The target was a GNAT acetyltransferase from a Clostridiales bacterium.

Target sequence: MNKPLLYQAAMQNVYGKQEQFTRSSITDALFVYLDGEPEPESIARVESHFRNRPLVCMTGAWEEQIKAQYPDAAVYWRTMMKPACRFTIPENTELPKGYFLTGMDKVSFEQHPFSHGENYSSFAAFHAEGSGAVVYYGGEIVAAASSFLSVNKEVELDVSTKETHREKKLASACIAWMLQDCMRRGITVHWDAQNEVSRHLAEKFGFEAETKYSVYWV

Starting nanobody (VHH) sequence: QVQLQESGGGLVQPGGSLRLSCAASGSISSLDEVGWYRQDPGKGRELVALIYRNGMIEYAGSVKGRFTISRDNAKNTVYLEMSSLKPEDTAVYYCNAVKYYSTFIQEPFWGQGTQVTVSS

Structure prediction before any mutation:
Amino acid sequence: MNKPLLYQAAMQNVYGKQEQFTRSSITDALFVYLDGEPEPESIARVESHFRNRPLVCMTGAWEEQIKAQYPDAAVYWRTMMKPACRFTIPENTELPKGYFLTGMDKVSFEQHPFSHGENYSSFAAFHAEGSGAVVYYGGEIVAAASSFLSVNKEVELDVSTKETHREKKLASACIAWMLQDCMRRGITVHWDAQNEVSRHLAEKFGFEAETKYSVYWV
Amino acid sequence: QVQLQESGGGLVQPGGSLRLSCAASGSISSLDEVGWYRQDPGKGRELVALIYRNGMIEYAGSVKGRFTISRDNAKNTVYLEMSSLKPEDTAVYYCNAVKYYSTFIQEPFWGQGTQVTVSS
């Protein structure tokens, strides 16, 4: 498979930690990426340190190894959308009364109740290289979309909505704001869809499905 | 750790009906996706039906109008009502659930499977 931005970022030391072996590597990041050809040392390393972690096999050899070694591994599937720098912004003229959308500033970057921005050293770095928007209700931030991380003018989309505020198009509004900002700035956006609902939403913004891939829990 | 156990599979004639049940060891209301997959020998697992936490339902095109998924949160049970069964519905049916930890991290849970065989 093509290398996801989340894996590329870890290889460039934006986050995560790499372990290199003779014919293989293990990258401990958001996912645990297994690359190259499995060999006794890296196979043993998975068994001893990376059980109960979300494993992504970058090669067929690793996928065969994981399936053989862990026949009861729990699996699920994600869709990696083709990265894009042009978007279709759906007509979405207003939020429900009491909700207010705005771009992330230093206050919202530091005070939101989610994990957005944790892979940037500061708000200044996020402002320069990333993008994001929040929705307020009653003085509280209840939804956000932002870049999870940045690599060379490419970002990975991350989205959050508080449970009690779902079903109000808040995520879509945050995404639309962020995508417009990224399009104006020439930033390429990566969308890794967690399910079919997410994939369909990405398609409404003009993304195209590219790769369906497996995640293993061993 | 959520454990899932299927029941209700068996042998049925074409045009017949079956009801599959999946009992969960924990509260299914805390799970973000619950549903059913099926697998023919030598093939990958294929989605049959899913219920999302918000109640939205997704069916594979091959089963729409014939299968109905539902859940009973009080009984921690997910159901698949199958009707107008065809030989091509023959498969091992797996109960599946997913818990979200973030946009990126999801933990899947699988049952052991129950055989459904549709033949004359």

All structures and binding changes were computational predictions, not laboratory measurements.

## Variant 1

R53S+F104Y+Q106P was compared with the starting design, and predicted binding strongly favored the start. Binder Phe104, in CDR3, had rested against target Leu6, Leu30, Phe31 and Phe148, while binder Gln106 had hydrogen-bonded through both backbone and side chain. The variant could not be placed reliably. Proline lacks a backbone NH and a polar side chain, but its role was not isolated.

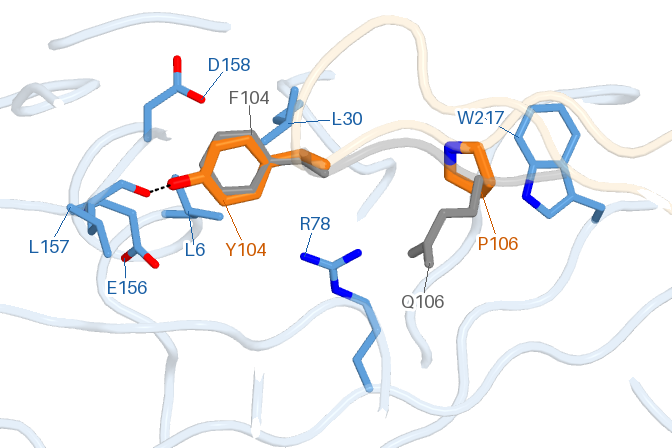
F104Y+Q106P near target Leu30, Arg78 and Trp217, with old side chains gray, new ones orange and target residues blue. Each close-up shows one of several predicted models, with close polar atoms joined by dashes; only those that persist from model to model count as bonds in the text.

## Variant 2

M56V+S102R+F104G made the binder far inferior to the starting design in predicted binding. No dependable complex emerged. Glycine removed the ring at binder position 104, a plausible cause, although the mutations also replaced Met56, which had contacted target Val197, and the lightly engaged Ser102.

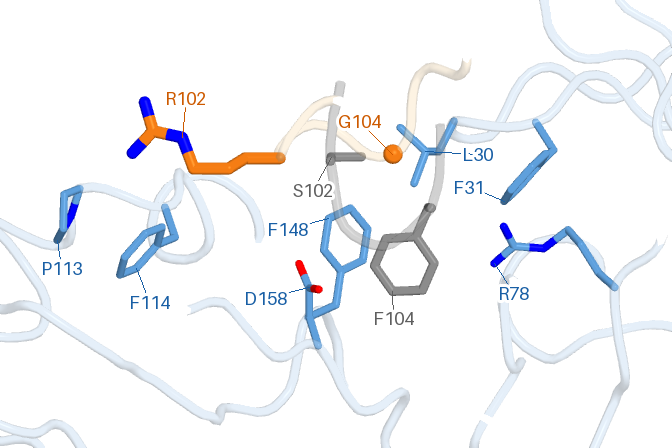
F104G+S102R near target Leu30, Phe31, Arg78 and Phe114.

## Variant 3

The modelled interface after S30W was much less stable than that of the start. Binder Ser30, in CDR1, had made no consistent target contact, and the variant's placement was uncertain, so the contacts did not explain the loss.

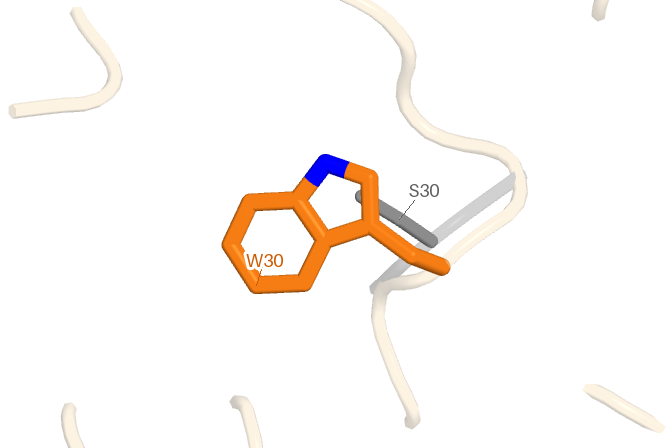
S30W superimposed on the earlier pose, with no target residue close enough to draw.

## Variant 4

Carrying R53I+Y100A+S102I, the binder was severely impaired in predicted binding relative to the start. Binder Tyr100 had lain against target Gln194 and hydrogen-bonded to Asn195, whereas binder Arg53 and Ser102 had only grazed the target. Losing the tyrosine may have mattered most, but there was no reliable complex to inspect.

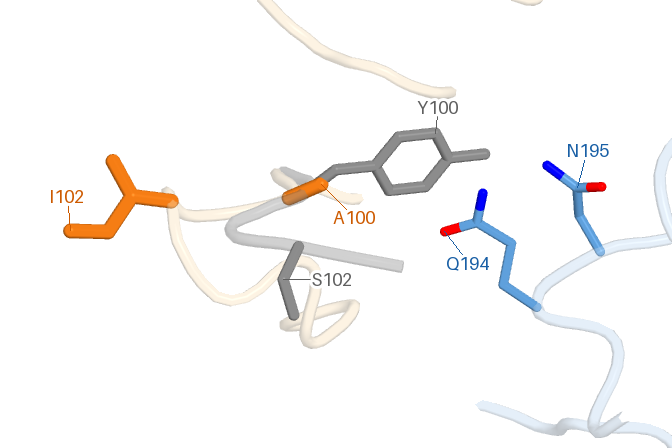
S102I+Y100A superimposed on the earlier pose, beside target Gln194 and Asn195.

## Variant 5

The computed effect of F104K was unfavorable for binding, leaving the start as the current lead. Lysine kept most of the ring's neighbors and formed a salt bridge with target Glu156, but lost target Phe31 and brought a positive charge near target Arg78. New polar bonds, here and in the binder's framework, apparently did not compensate.

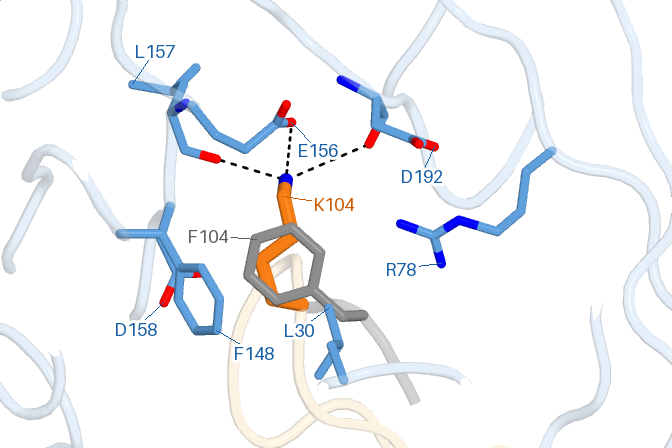
F104K among target Leu30, Arg78, Glu156 and Asp192.

## Variant 6

P108V was compared with the current lead, and the predicted advantage went to the variant, which replaced it. Binder Pro108, in CDR3, had contacted target Ala74, Val75, Tyr76 and Trp217, yet valine made no lasting contact. Binder Phe104 also exchanged target Phe148 for Asp192. These changes did not readily explain the gain; removing proline's backbone constraint may have let the loop settle differently.

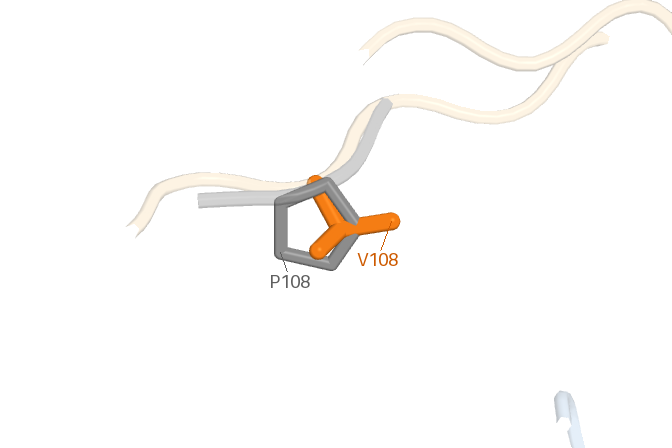
P108V with the old binder superimposed on the new pose and no target residue within drawing range.

## Variant 7

For binding the target, S30W+Y52F+N54Q was predicted to be far inferior to the current lead. In that lead, binder Ser30 hydrogen-bonded to target Glu163, which tryptophan only brushed. In CDR2, Phe52 retained target Asn195 and Val197 but lost Glu196, and position 54 remained marginal. Binder Met56 also lost target His200. A new salt bridge from binder Arg53 to target Glu163 seemingly could not offset these losses.

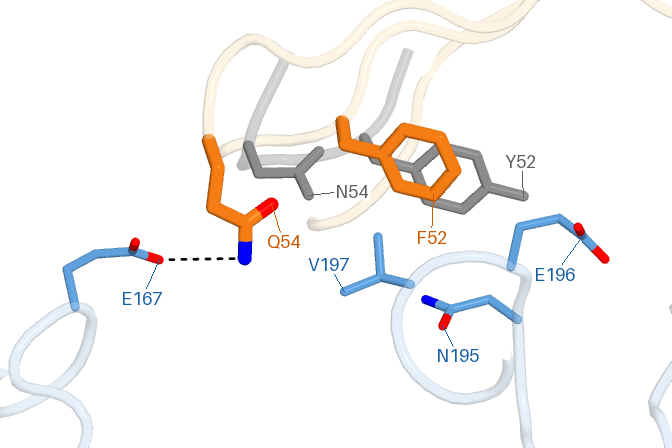
Y52F+N54Q near target Glu167, Asn195, Glu196 and Val197.

## Variant 8

After S30T+D32E+Y101D, the interface was expected to be much less stable than the current lead's. Binder Ser30 had bonded to target Glu163, binder Asp32 had formed a salt bridge with target Arg166, and binder Tyr101 had made only glancing contacts. Even conservative replacements can disturb polar geometry, but the variant's uncertain placement left the cause open.

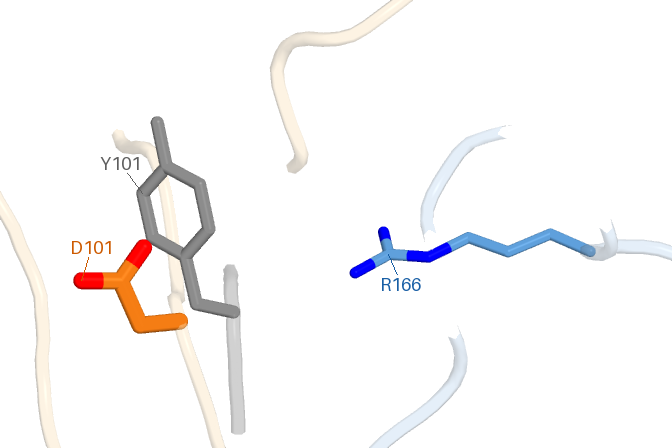
Y101D beside target Arg166.

## Variant 9

With E33R+Y52L+F104L, modelled binding was greatly impaired relative to the current lead. The mutations reversed the charge of binder Glu33, a hydrogen-bond partner of target Asn195, and removed aromatic rings facing target Asn195 to Val197 and the target's Leu30 patch. No trustworthy pose resulted, and any of these changes could have contributed.

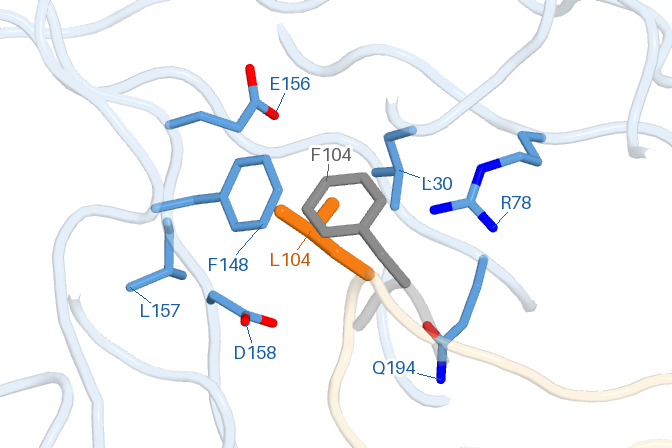
F104L among target Leu30, Arg78, Phe148 and Glu156.

## Variant 10

S30W, now added alone to the P108V design, had an unfavorable predicted effect on binding. The hydrogen bond to target Glu163 gave way to faint contact, and binder Arg53 left target Glu167 for a salt bridge with Glu163. A small hydroxyl probably suited this acidic neighbor better than a bulky indole, although that bond could not explain the loss in variant 3.

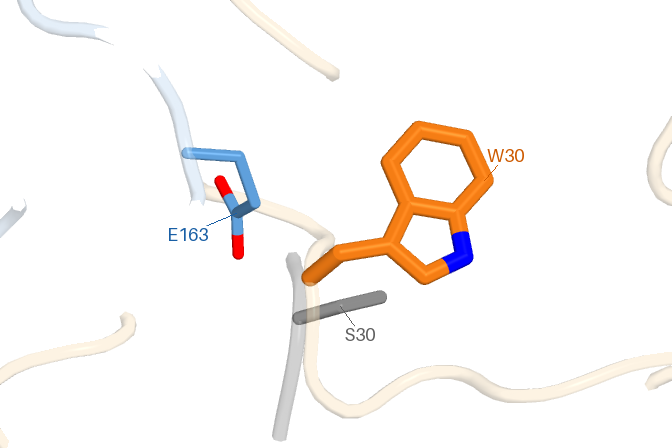
S30W beside target Glu163.

## Variant 11

Between D32N+S102Y+F104S and the current lead, computed binding favored the lead by a wide margin. The variant lacked both the charge that had paired binder Asp32 with target Arg166 and the ring at position 104, and it added bulk at position 102. It found no well-defined binding position, and the effects could not be separated.

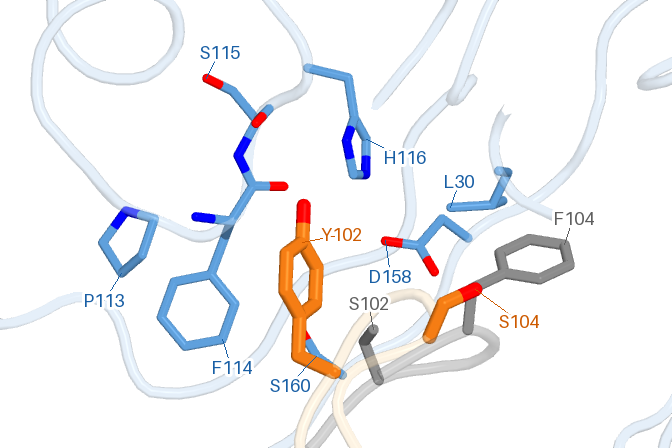
F104S+S102Y superimposed on the earlier pose, near target Leu30, Phe114 and Asp158.

## Variant 12

F104I left the binder far inferior to the current lead in expected binding. Binder Phe104 had nestled among target Leu6, Leu30, Phe31, Arg78, Glu156 and Asp192; with isoleucine, the complex could not be modelled with confidence. This single mutation suggested that hydrophobicity was insufficient and that a flat ring fitted better than a shorter, branched side chain.

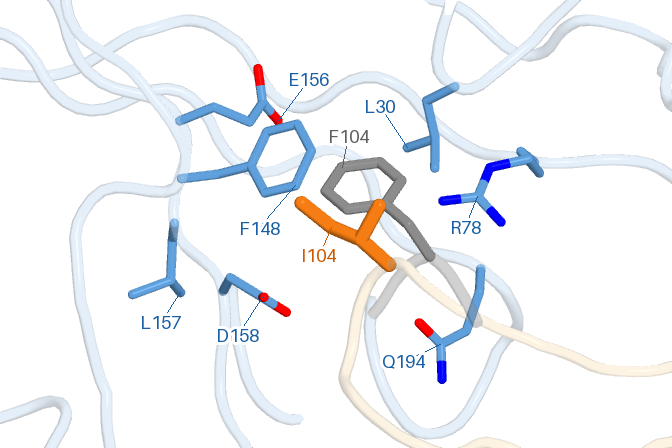
F104I among target Leu30, Arg78, Phe148 and Asp158.

## Variant 13

The interface after Y52R+Y101L+S102T was predicted to be far less stable than the current lead's. Binder Arg52 lost the tyrosine's contacts with target Asn195, Glu196 and Val197, and binder Glu33 no longer bonded to Asn195. In CDR3, Leu101 made no persistent contact, while Thr102 gained a backbone hydrogen bond to target Gln194. Disengagement around target Asn195 plausibly outweighed that gain.

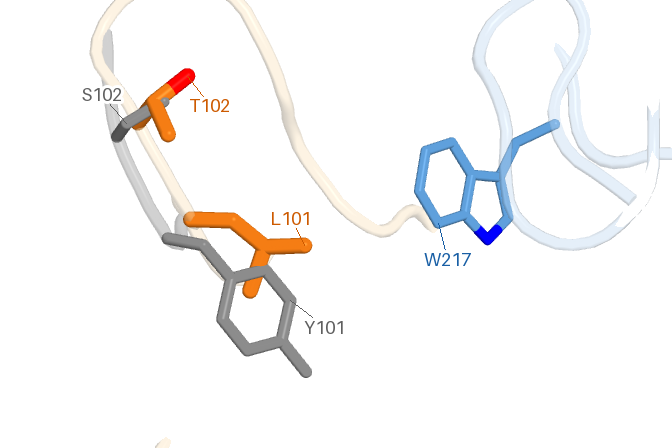
S102T+Y101L with target Trp217, the old binder superimposed on the new pose.

## Variant 14

Carrying Y52F alone, the binder was essentially unchanged in predicted binding, and the current lead was retained. Phenylalanine preserved the contacts with target Asn195, Glu196 and Val197, suggesting that the hydroxyl was dispensable. Binder Leu47 lost contact with target Trp77 at no apparent cost.

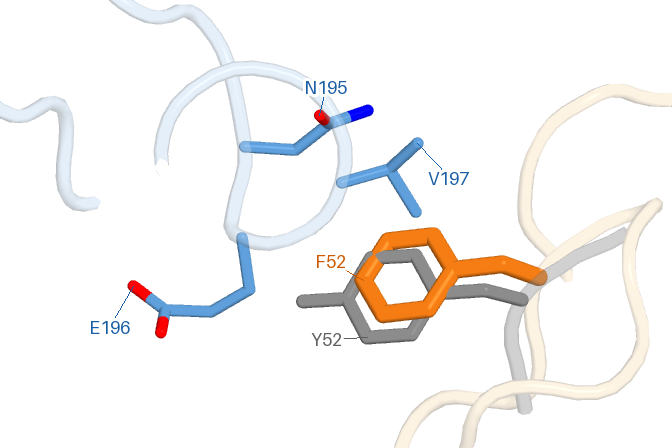
Y52F against target Asn195, Glu196 and Val197.

## Variant 15

The modelled effect of Y52F+N96Y+Q106R was favorable for binding, and this variant became the current lead. Binder Arg106 settled against target Tyr76, which glutamine had only skimmed in the preceding lead. Binder Phe52 kept the same partners, and position 96 still had no consistent contact. Elsewhere, binder Tyr37 gained a hydrogen bond to the backbone of target Val75, and binder Arg53 a salt bridge with target Glu167. Arginine's long side chain can lie along an aromatic ring, but neither Q106R nor N96Y was tested alone.

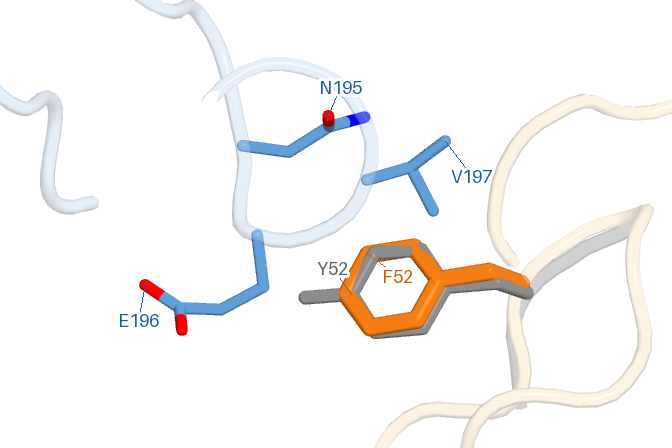
Y52F beside target Asn195, Glu196 and Val197.

## Variant 16

F52Y+R53K+I105P was set against the current lead, and the lead held a large predicted advantage. No reliable pose was obtained. Tyrosine and phenylalanine had earlier been interchangeable at binder position 52, making the other mutations likelier causes. Lysine may have altered the salt bridge to target Glu167, or proline may have distorted CDR3 beside Phe104, even though binder Ile105 had scarcely reached target Ser115.

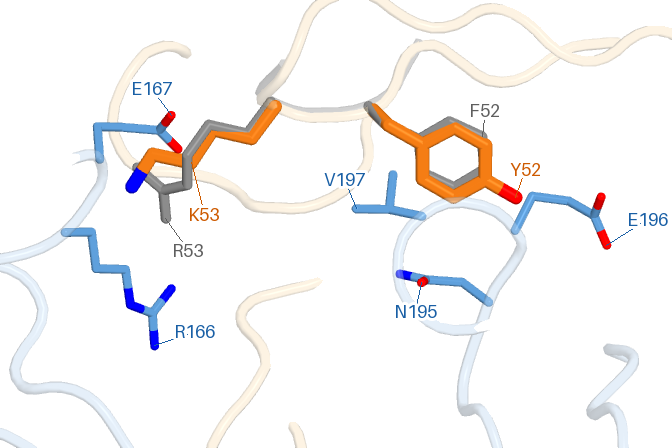
R53K+F52Y superimposed on the earlier pose, near target Arg166, Glu167 and Asn195.

## Final design and target preferences

The best design carried Y52F+N96Y+Q106R+P108V and was predicted to bind far better than the start.

Final sequence: QVQLQESGGGLVQPGGSLRLSCAASGSISSLDEVGWYRQDPGKGRELVALIFRNGMIEYAGSVKGRFTISRDNAKNTVYLEMSSLKPEDTAVYYCYAVKYYSTFIREVFWGQGTQVTVSS

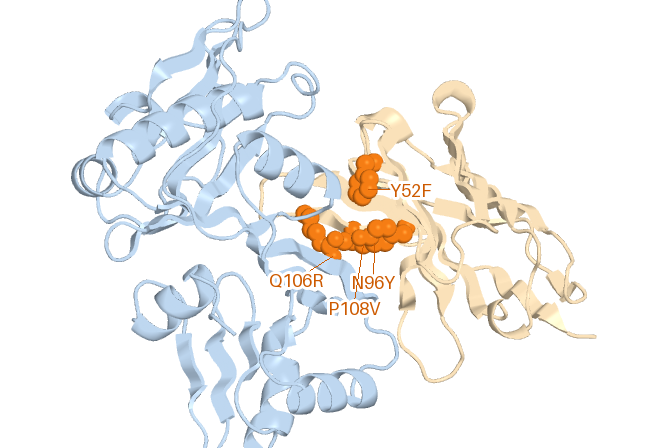
The final complex, with the target pale blue, the binder pale orange and side chains differing from the start as orange spheres.

The predictions favored phenylalanine at binder position 104, against target Leu6, Leu30, Phe31 and the adjoining charged residues. Its CDR3 neighbors supplied hydrogen bonds: Thr103 to target Arg78, Asp158 and Val159, and Tyr100 to target Arg166 and Gln194. Valine was preferred to proline at binder position 108, while Arg106 and Tyr96 were supported only in combination. Binder position 52 appeared to suit either tyrosine or phenylalanine against target Asn195 to Val197.

The favored design also matched the target's charged loop, with binder Ser30 and Lys99 facing target Glu163, binder Asp32 facing target Arg166, and binder Arg53 facing target Glu167. Framework residues, including Tyr37, Gln39 and Trp110, engaged target Pro71 to Val75 but were never varied. The predictions argued most directly against replacing binder Phe104 with lysine or isoleucine and against tryptophan at position 30. Less certainly, because these mutations came with others, they disfavored proline at 105 or 106, loss of the rings at 52 or 100, and changes to the acidic residues at 32 and 33.